# Side-chain replacements in a nanobody against bleomycin resistance protein

The target is a bacterial bleomycin resistance protein, from a family known for sequestering the antibiotic. The site combines strands and neighbouring loops, with several aromatic side chains beside a more polar edge.

Target sequence: MIVHQTCPVLRIEDAREALNFWCETAGFAKDWEHRFEPGFPLYVQVSRGGLVLHLSQHQGDAPPGGLVFVRLEGLAAFCTELQQAGLAVAIRDQDWGQEMELRDPFGNRIRFCETPPAG

Starting nanobody (VHH): QVQLQESGGGLVQAGGSLRLSCAGSGRSLSDFFLAWFRQAPGKEREFVSSILPTGGGIVYRDSVKGRFTIARDNAANAVYLQMNSLKPEDTAVYYCAATDPALGLEYWGQGTQVTVSS

Computed backbone of the complex, before any changes:
Amino acid sequence: MIVHQTCPVLRIEDAREALNFWCETAGFAKDWEHRFEPGFPLYVQVSRGGLVLHLSQHQGDAPPGGLVFVRLEGLAAFCTELQQAGLAVAIRDQDWGQEMELRDPFGNRIRFCETPPAG
Amino acid sequence: QVQLQESGGGLVQAGGSLRLSCAGSGRSLSDFFLAWFRQAPGKEREFVSSILPTGGGIVYRDSVKGRFTIARDNAANAVYLQMNSLKPEDTAVYYCAATDPALGLEYWGQGTQVTVSS
């Protein structure tokens, strides 16, 4: 088995609000979007630093309230950036590392975690 | 490359039923957004129905909702359109479409004629 990409699919409602949050506020790039016609449900790929997400308006696709766990480096700088963009995010110290939860307007959560360097 | 081949069109009386099939060859359709479009003479091509790669997120044009059903069969590498309670205004050439937006790919079949007589 060879995996080429893993993309969590998150349920969204308002497309404009979703793109504003993920792209304008959270600094993700919009890689591509798909609608068969104007006004139809949006399906979009957004990405940042190797994290690739699909955001879907389609009913019967992703359930509301998705959760993704992401290991990364550079959490403190990312947290500061999001705070400066107006988000109420914070780093919390855990036994396994520092964590920050990002919550979008639709109840989706990403739990970002930076683990201290191993010895 | 993907080649799409529609079948199942024909002449039918109003109120009748037809089942369109669209078979893919060259590669699997399982990762594609799949859709049916139609075009009546002298009119622009219009959307009929679509289905996500996962088999969910099904959408219908309002004028066919409740009468048409889209389904995909990955084992057969195909997508279907079951058309019930057909009306003369459903008369058109029906096209199968497969898209991969990540790669900017869009494939169309050659179409199958559906004619509904009153």
């Amino acid at each position: 088995m060879i995996v080429h990409q893993t993309c969590p699919v998150l349920r969204i409602e308002d497309a404009r609000e979703a793109l504003n949050f993920w792209c304008e506020t959270a600094g993700f790039a919009k890689d591509w979007e798909h609608r068969f016609e104007p006004g139809f449900p949006l399906y979009v790929q957004v990405s940042r630093g190797g994290l690739v997400l699909h955001l879907s308006q389609h009913q019967g696709d992703a359930p509301p309230g998705g959760l993704v766990f992401v290991r990364l480096e550079g959490l403190a700088a990312f947290c500061t950036e999001l705070q400066q963009a107006g988000l109420a995010v914070a780093i919390r110290d855990q036994d396994w590392g520092q964590e920050m939860e990002l919550r979008d307007p639709f109840g989706n959560r990403i739990r970002f975690c930076e683990t201290p360097p191993a010895g | 490359q993907v080649q799409l081949q529609e079948s199942g069109g024909g002449l039918v009386q109003a109120g009748g039923s037809l089942r369109l099939s669209c078979a893919g060859s060259g590669r699997s359709l399982s990762d594609f957004f799949l859709a049916w479009f139609r075009q009546a003479p002298g009119k622009e091509r219009e959307f009929v129905s679509s289905i996500l790669p996962t088999g969910g997120g099904i959408v219908y044009r309002d004028s066919v909702k409740g009468r048409f059903t889209i389904a995909r069969d990955n084992a057969a590498n195909a997508v279907y359109l079951q058309m019930n309670s057909l009306k003369p205004e459903d008369t058109a050439v029906y096209y199968c479409a497969a898209t991969d937006p990540a790669l900017g790919l869009e494939y169309w079949g050659q179409g199958t004629q559906v004619t509904v007589s009153s």

Numbering runs sequentially along each chain, without an antibody scheme. All structures and binding outcomes here are computed, and none has been measured.

In the starting model, binder F33, A35, F37, F47 and S50 surround target F36. CDR3 lies against the strand carrying target W32 and H34, while CDR2 reaches target loop residues F40, P41, H58 and D61. Every replacement is in the binder, and each variant is built on and compared with the best design so far, the incumbent.

1. F33M replaces a CDR1 ring that rests against target H34, F36 and Y43. With this variant, binding is expected to decrease relative to the incumbent. No reliable pose emerges. Methionine is still hydrophobic, but a flexible chain is probably a poor substitute for a flat ring among aromatic neighbours.

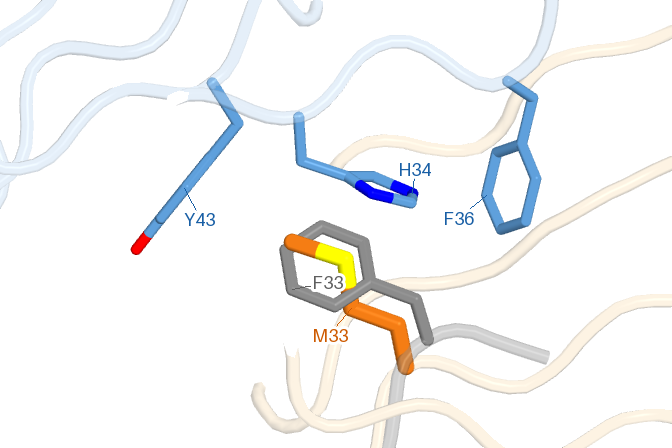
F33M beside target H34, F36 and Y43, with the old side chain gray, the new one orange and target residues blue. In every panel, a dashed line is a polar contact in that particular model; the text goes by what most predictions agree on, which may be fewer bonds.

2. L34W+G57L changes a CDR1 leucine that only grazes target F36 and a CDR2 glycine whose backbone hydrogen-bonds to target H58. Predicted recognition of the target is poorer. The binder cannot be placed with confidence. Both replacements add bulk, and either could be responsible.

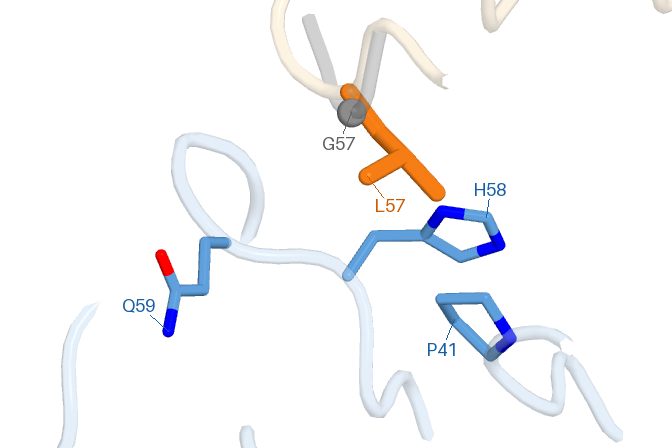
G57L, with the variant laid onto the earlier design's pose, near target P41, H58 and Q59.

3. T54I+P101D alters a CDR2 threonine in marginal contact with target D61 and a CDR3 proline lying against target W32 and H34. Modelled binding drops, and the pose is uncertain. Isoleucine removes a hydroxyl near an acid, while aspartate puts a charge where a rigid, nonpolar ring met aromatic surface. Either could plausibly cause the loss.

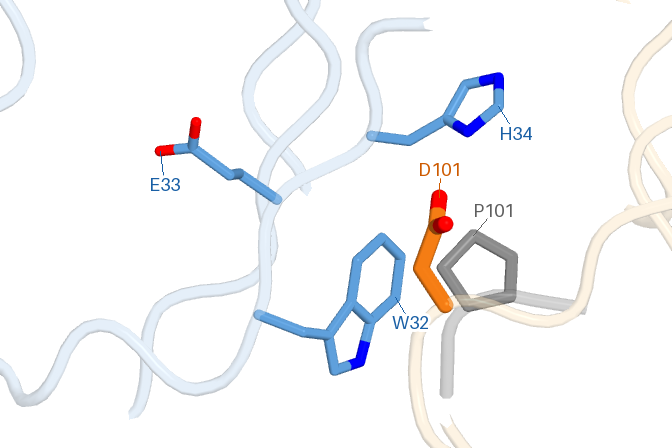
P101D with target W32, E33 and H34.

4. F33I returns to the phenylalanine among target H34, F36 and Y43. Binding is expected to fall far below the incumbent's, and there is no dependable pose to inspect. Taken with methionine, the branched isoleucine suggests that hydrophobicity alone is insufficient here, and that the ring's shape and reach matter.

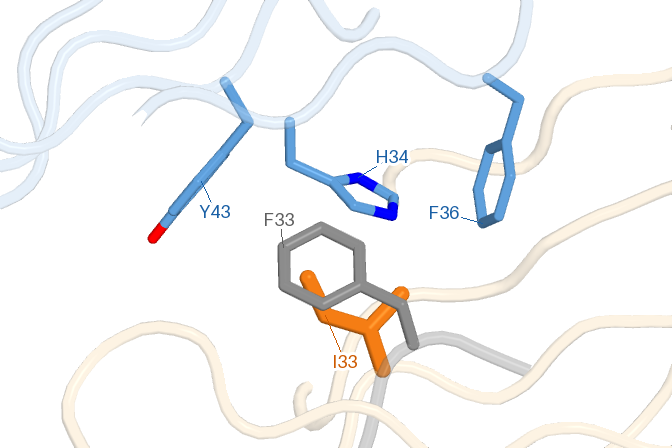
F33I with target H34, F36 and Y43.

5. A35Y enlarges a CDR1 alanine that touches target F36. Recognition is predicted to be poorer. The model settles on no clear arrangement, but a tyrosine would probably take up room that the small methyl group leaves for the target's ring.

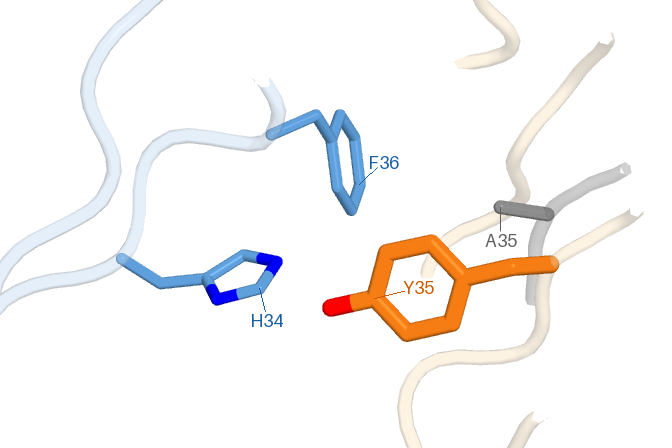
A35Y with target H34 and F36.

6. I58T changes a CDR2 isoleucine that has no consistent contact with the target. Computed binding rises, and this variant becomes the incumbent. The threonine makes no lasting contact either, so the contacts do not explain the gain. An indirect effect on the adjacent binder G57 and V59 is conceivable.

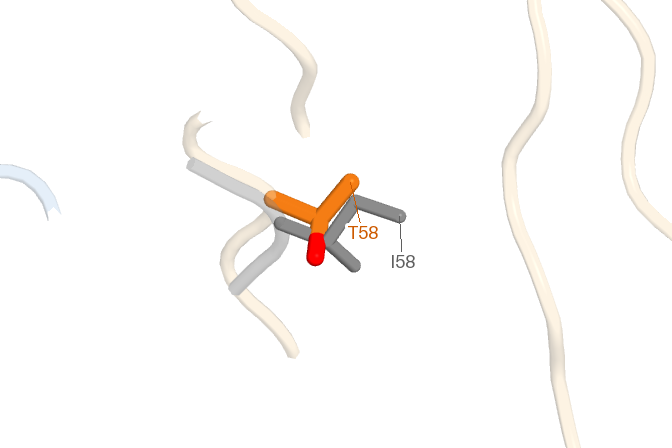
I58T, with no target residue close enough to be drawn.

7. G57S adds a small side chain to the glycine whose backbone bonds to target H58. Binding is expected to decrease relative to the incumbent. The serine instead hydrogen-bonds to the backbone of target Q59, and binder F47 regains a backbone bond to target E37 seen in the starting model. These apparently do not make up for losing the glycine's close fit or backbone freedom.

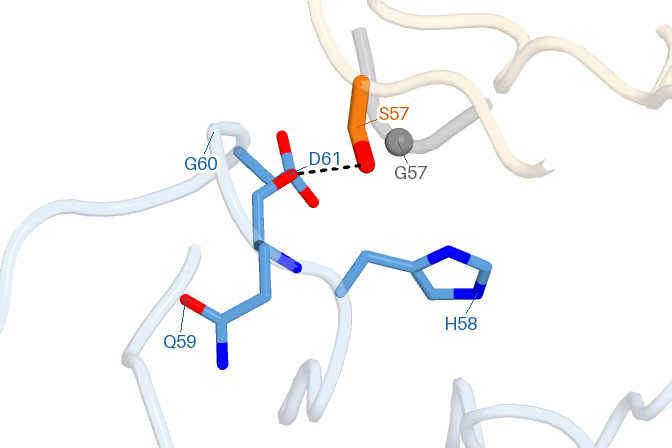
G57S with target H58, Q59, G60 and D61.

8. A102S adds a hydroxyl to the CDR3 alanine lying against target W32. Predicted recognition is intact, at about the same level, and the incumbent stays. Serine keeps the contact with the tryptophan, suggesting that either small side chain serves here.

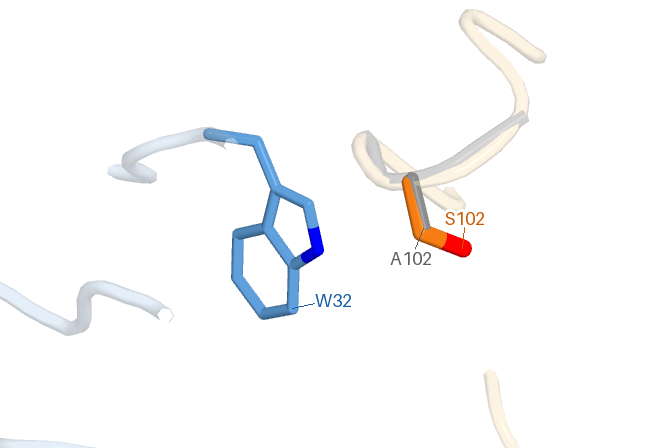
A102S with target W32.

9. G57S+T99K changes the glycine bonded to target H58 and a CDR3 threonine that hydrogen-bonds to target H34. Modelled binding drops. The serine now touches target D61, the lysine lies along target H34 and F36, and both original hydrogen bonds are gone. G57S was already unfavourable alone, so the loss says little about the lysine.

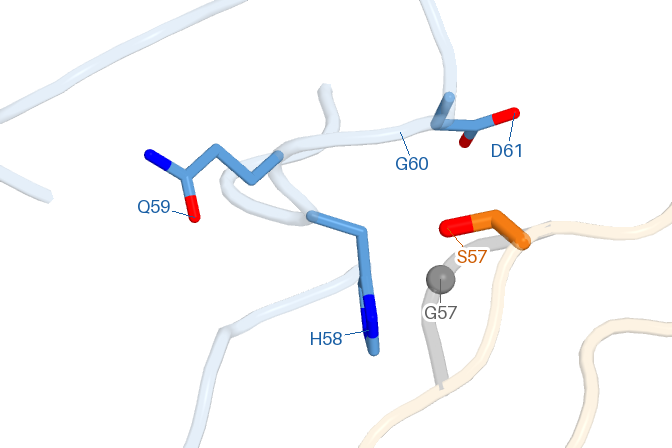
The G57S replacement of this pair, with target H58, Q59, G60 and D61.

10. L52P replaces a CDR2 leucine that, in the incumbent, nestles among target Y43, H58 and D61. Binding is expected to decrease sharply, and no trustworthy pose results. Proline has less reach and restricts the backbone, so it may both vacate this space and distort the loop.

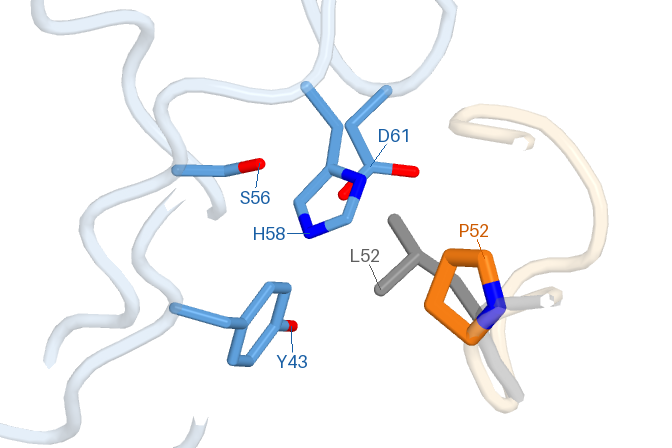
L52P with target Y43, S56, H58 and D61.

11. S50T+L52I alters the CDR2 serine beside target F36 and the leucine against target Y43, H58 and D61. Predicted recognition is far poorer. The threonine still meets target F36, which binder T99 now touches too. The isoleucine keeps target H58 and D61 but loses Y43, and the backbone bond from binder G57 to target H58 disappears. Branching close to the backbone may shift CDR2, though both replacements introduce it and neither is isolated.

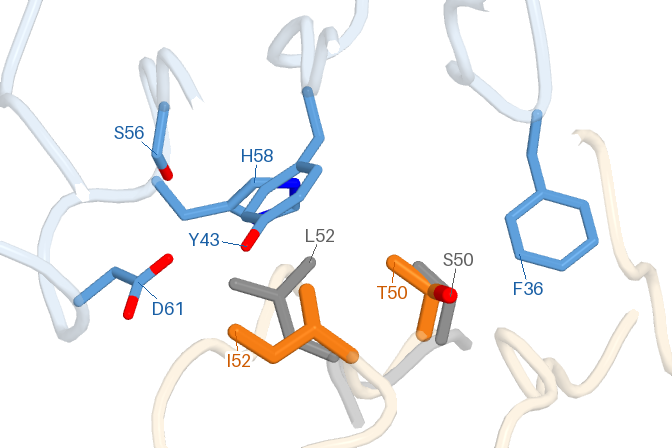
S50T+L52I with target F36, Y43, S56, H58 and D61.

12. L52H+A102V changes that same leucine, along with the alanine against target W32. Computed binding drops steeply, leaving the binder's placement unresolved. A polar ring may fit the leucine's space badly, as would suit the large losses in the other variants at that position, but the bulkier valine could also contribute.

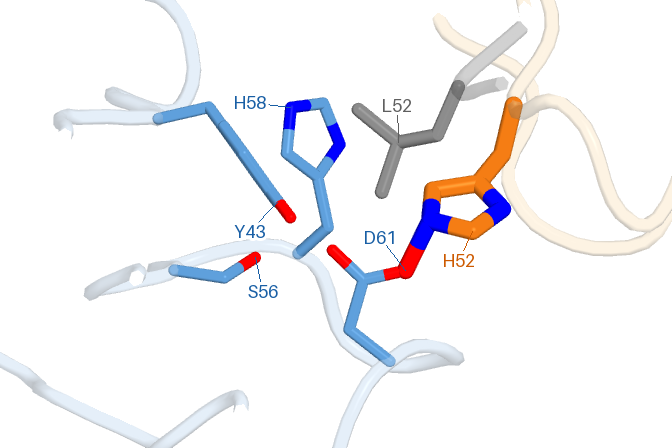
L52H with target Y43, S56, H58 and D61.

13. T54S+T99K replaces two threonines, the first just brushing target D61 and the second hydrogen-bonded to target H34. Binding is expected to increase, and this variant becomes the incumbent, with I58T retained. The serine hydrogen-bonds to target D61, perhaps because its hydroxyl orients more freely without the neighbouring methyl. The lysine trades the old hydrogen bond for contact with target H34 and F36, whose rings could suit its long aliphatic stem. The credit belongs to the pair, since neither is tested alone.

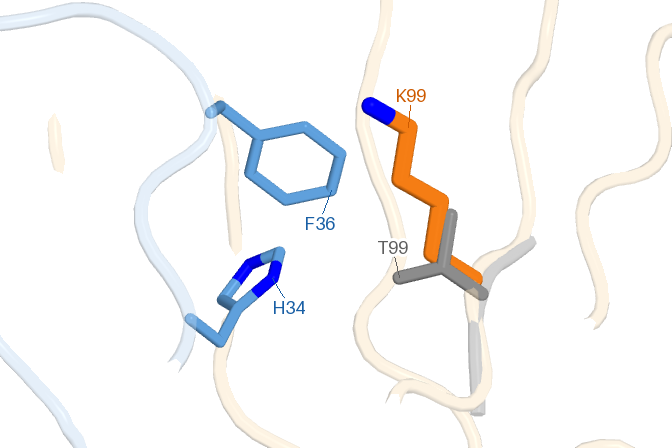
T99K with target H34 and F36.

14. G57S is now made on the new incumbent, where the glycine backbone still bonds to target H58. Recognition is predicted to be far poorer. Yet the serine touches target H58 and D61 and hydrogen-bonds to H58 and the Q59 backbone, so the contacts do not explain the loss. The loop may need a conformation that glycine adopts more easily.

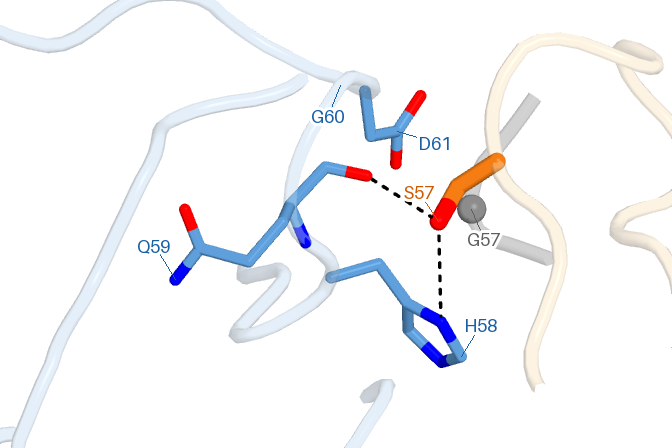
G57S beside target H58, Q59, G60 and D61.

15. G57S+T58I changes the glycine bonded to target H58 and restores isoleucine where the binder's threonine now skims target Q59. Modelled binding drops a long way, with no convincing pose. G57S alone causes a large loss on this incumbent, so any added cost of the reversion is unclear.

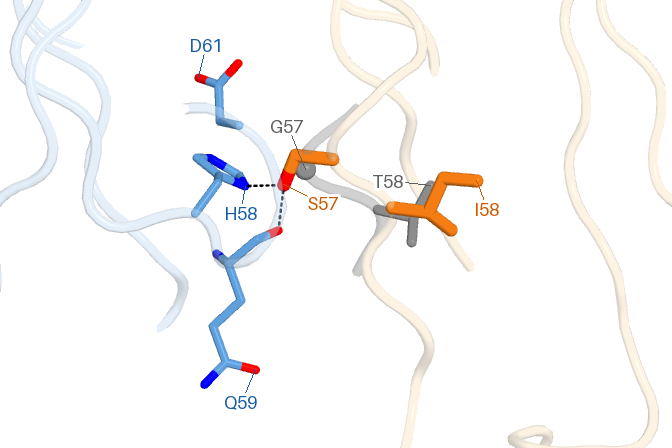
G57S+T58I with target H58, Q59 and D61.

16. L103S replaces a CDR3 leucine with no persistent target contact. Binding is expected to decrease greatly, and the complex is no longer well defined. Direct contacts offer no explanation. The leucine may support CDR3 through hydrophobic packing within the nanobody, which a small polar residue could not supply.

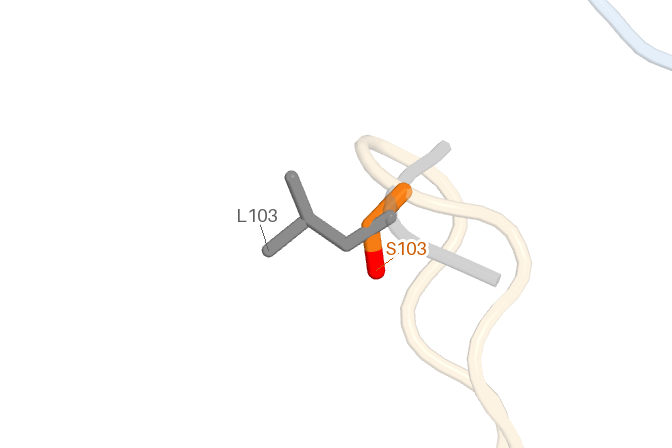
L103S, with no target residue near enough to be drawn.

17. P53W+A102S changes a CDR2 proline that does not regularly meet the target and the alanine against target W32. Predicted recognition is poorer. The tryptophan reaches target W32, Y43 and H54 and hydrogen-bonds to Y43, while the serine keeps its contact with target W32. Because A102S was neutral on an earlier incumbent, P53W is the likelier cause, perhaps through added bulk or the loss of proline's hold on the loop shape.

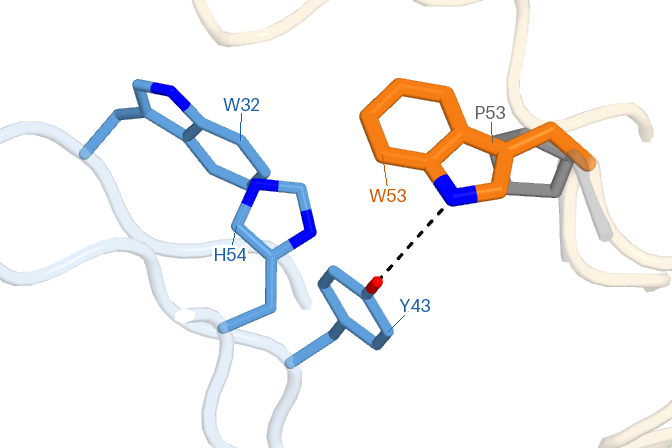
P53W with target W32, Y43 and H54.

The best design overall is variant 13, which carries T54S+I58T+T99K relative to the start. Its predicted binding is far better than the starting nanobody's, although confidence in the modelled interface is only moderate.

Final sequence: QVQLQESGGGLVQAGGSLRLSCAGSGRSLSDFFLAWFRQAPGKEREFVSSILPSGGGTVYRDSVKGRFTIARDNAANAVYLQMNSLKPEDTAVYYCAAKDPALGLEYWGQGTQVTVSS

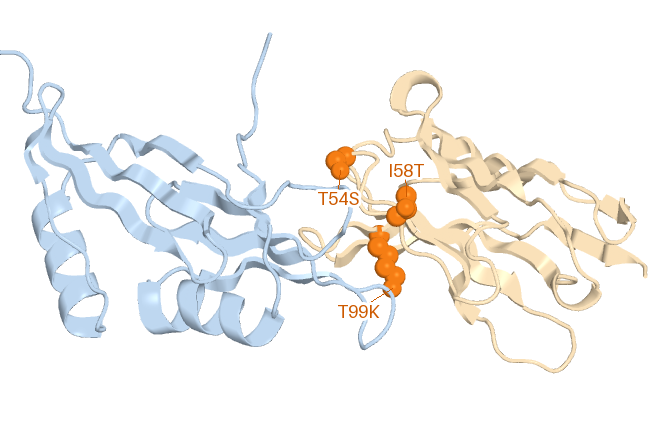
The whole final complex, with the target pale blue, the binder pale orange and the side chains that differ from the start as orange spheres.

The predictions favour a binder that fits closely around target F36, with an aromatic ring at binder position 33 and a small residue at 35. Binder F37, F47 and S50 complete this enclosure, and binder V59 covers target F40 and P41, though none of these is varied alone. Along target W32 and H34, the favoured CDR3 keeps proline at 101 and alanine or serine at 102, with leucine retained at 103.

Facing target H58 and D61, the models favour leucine at binder position 52 and glycine at 57, with threonine at 58 for reasons the contacts leave open. Serine at 54, bonding to target D61, and lysine at 99, lying along target H34 and F36, are favoured as a pair. The predictions argue against aliphatic substitutes for binder F33, bulk at 35 and probably 53, and disturbing binder L52, G57 or L103. Extra contacts alone are a poor guide here, especially when they come at the price of a CDR2 glycine or proline.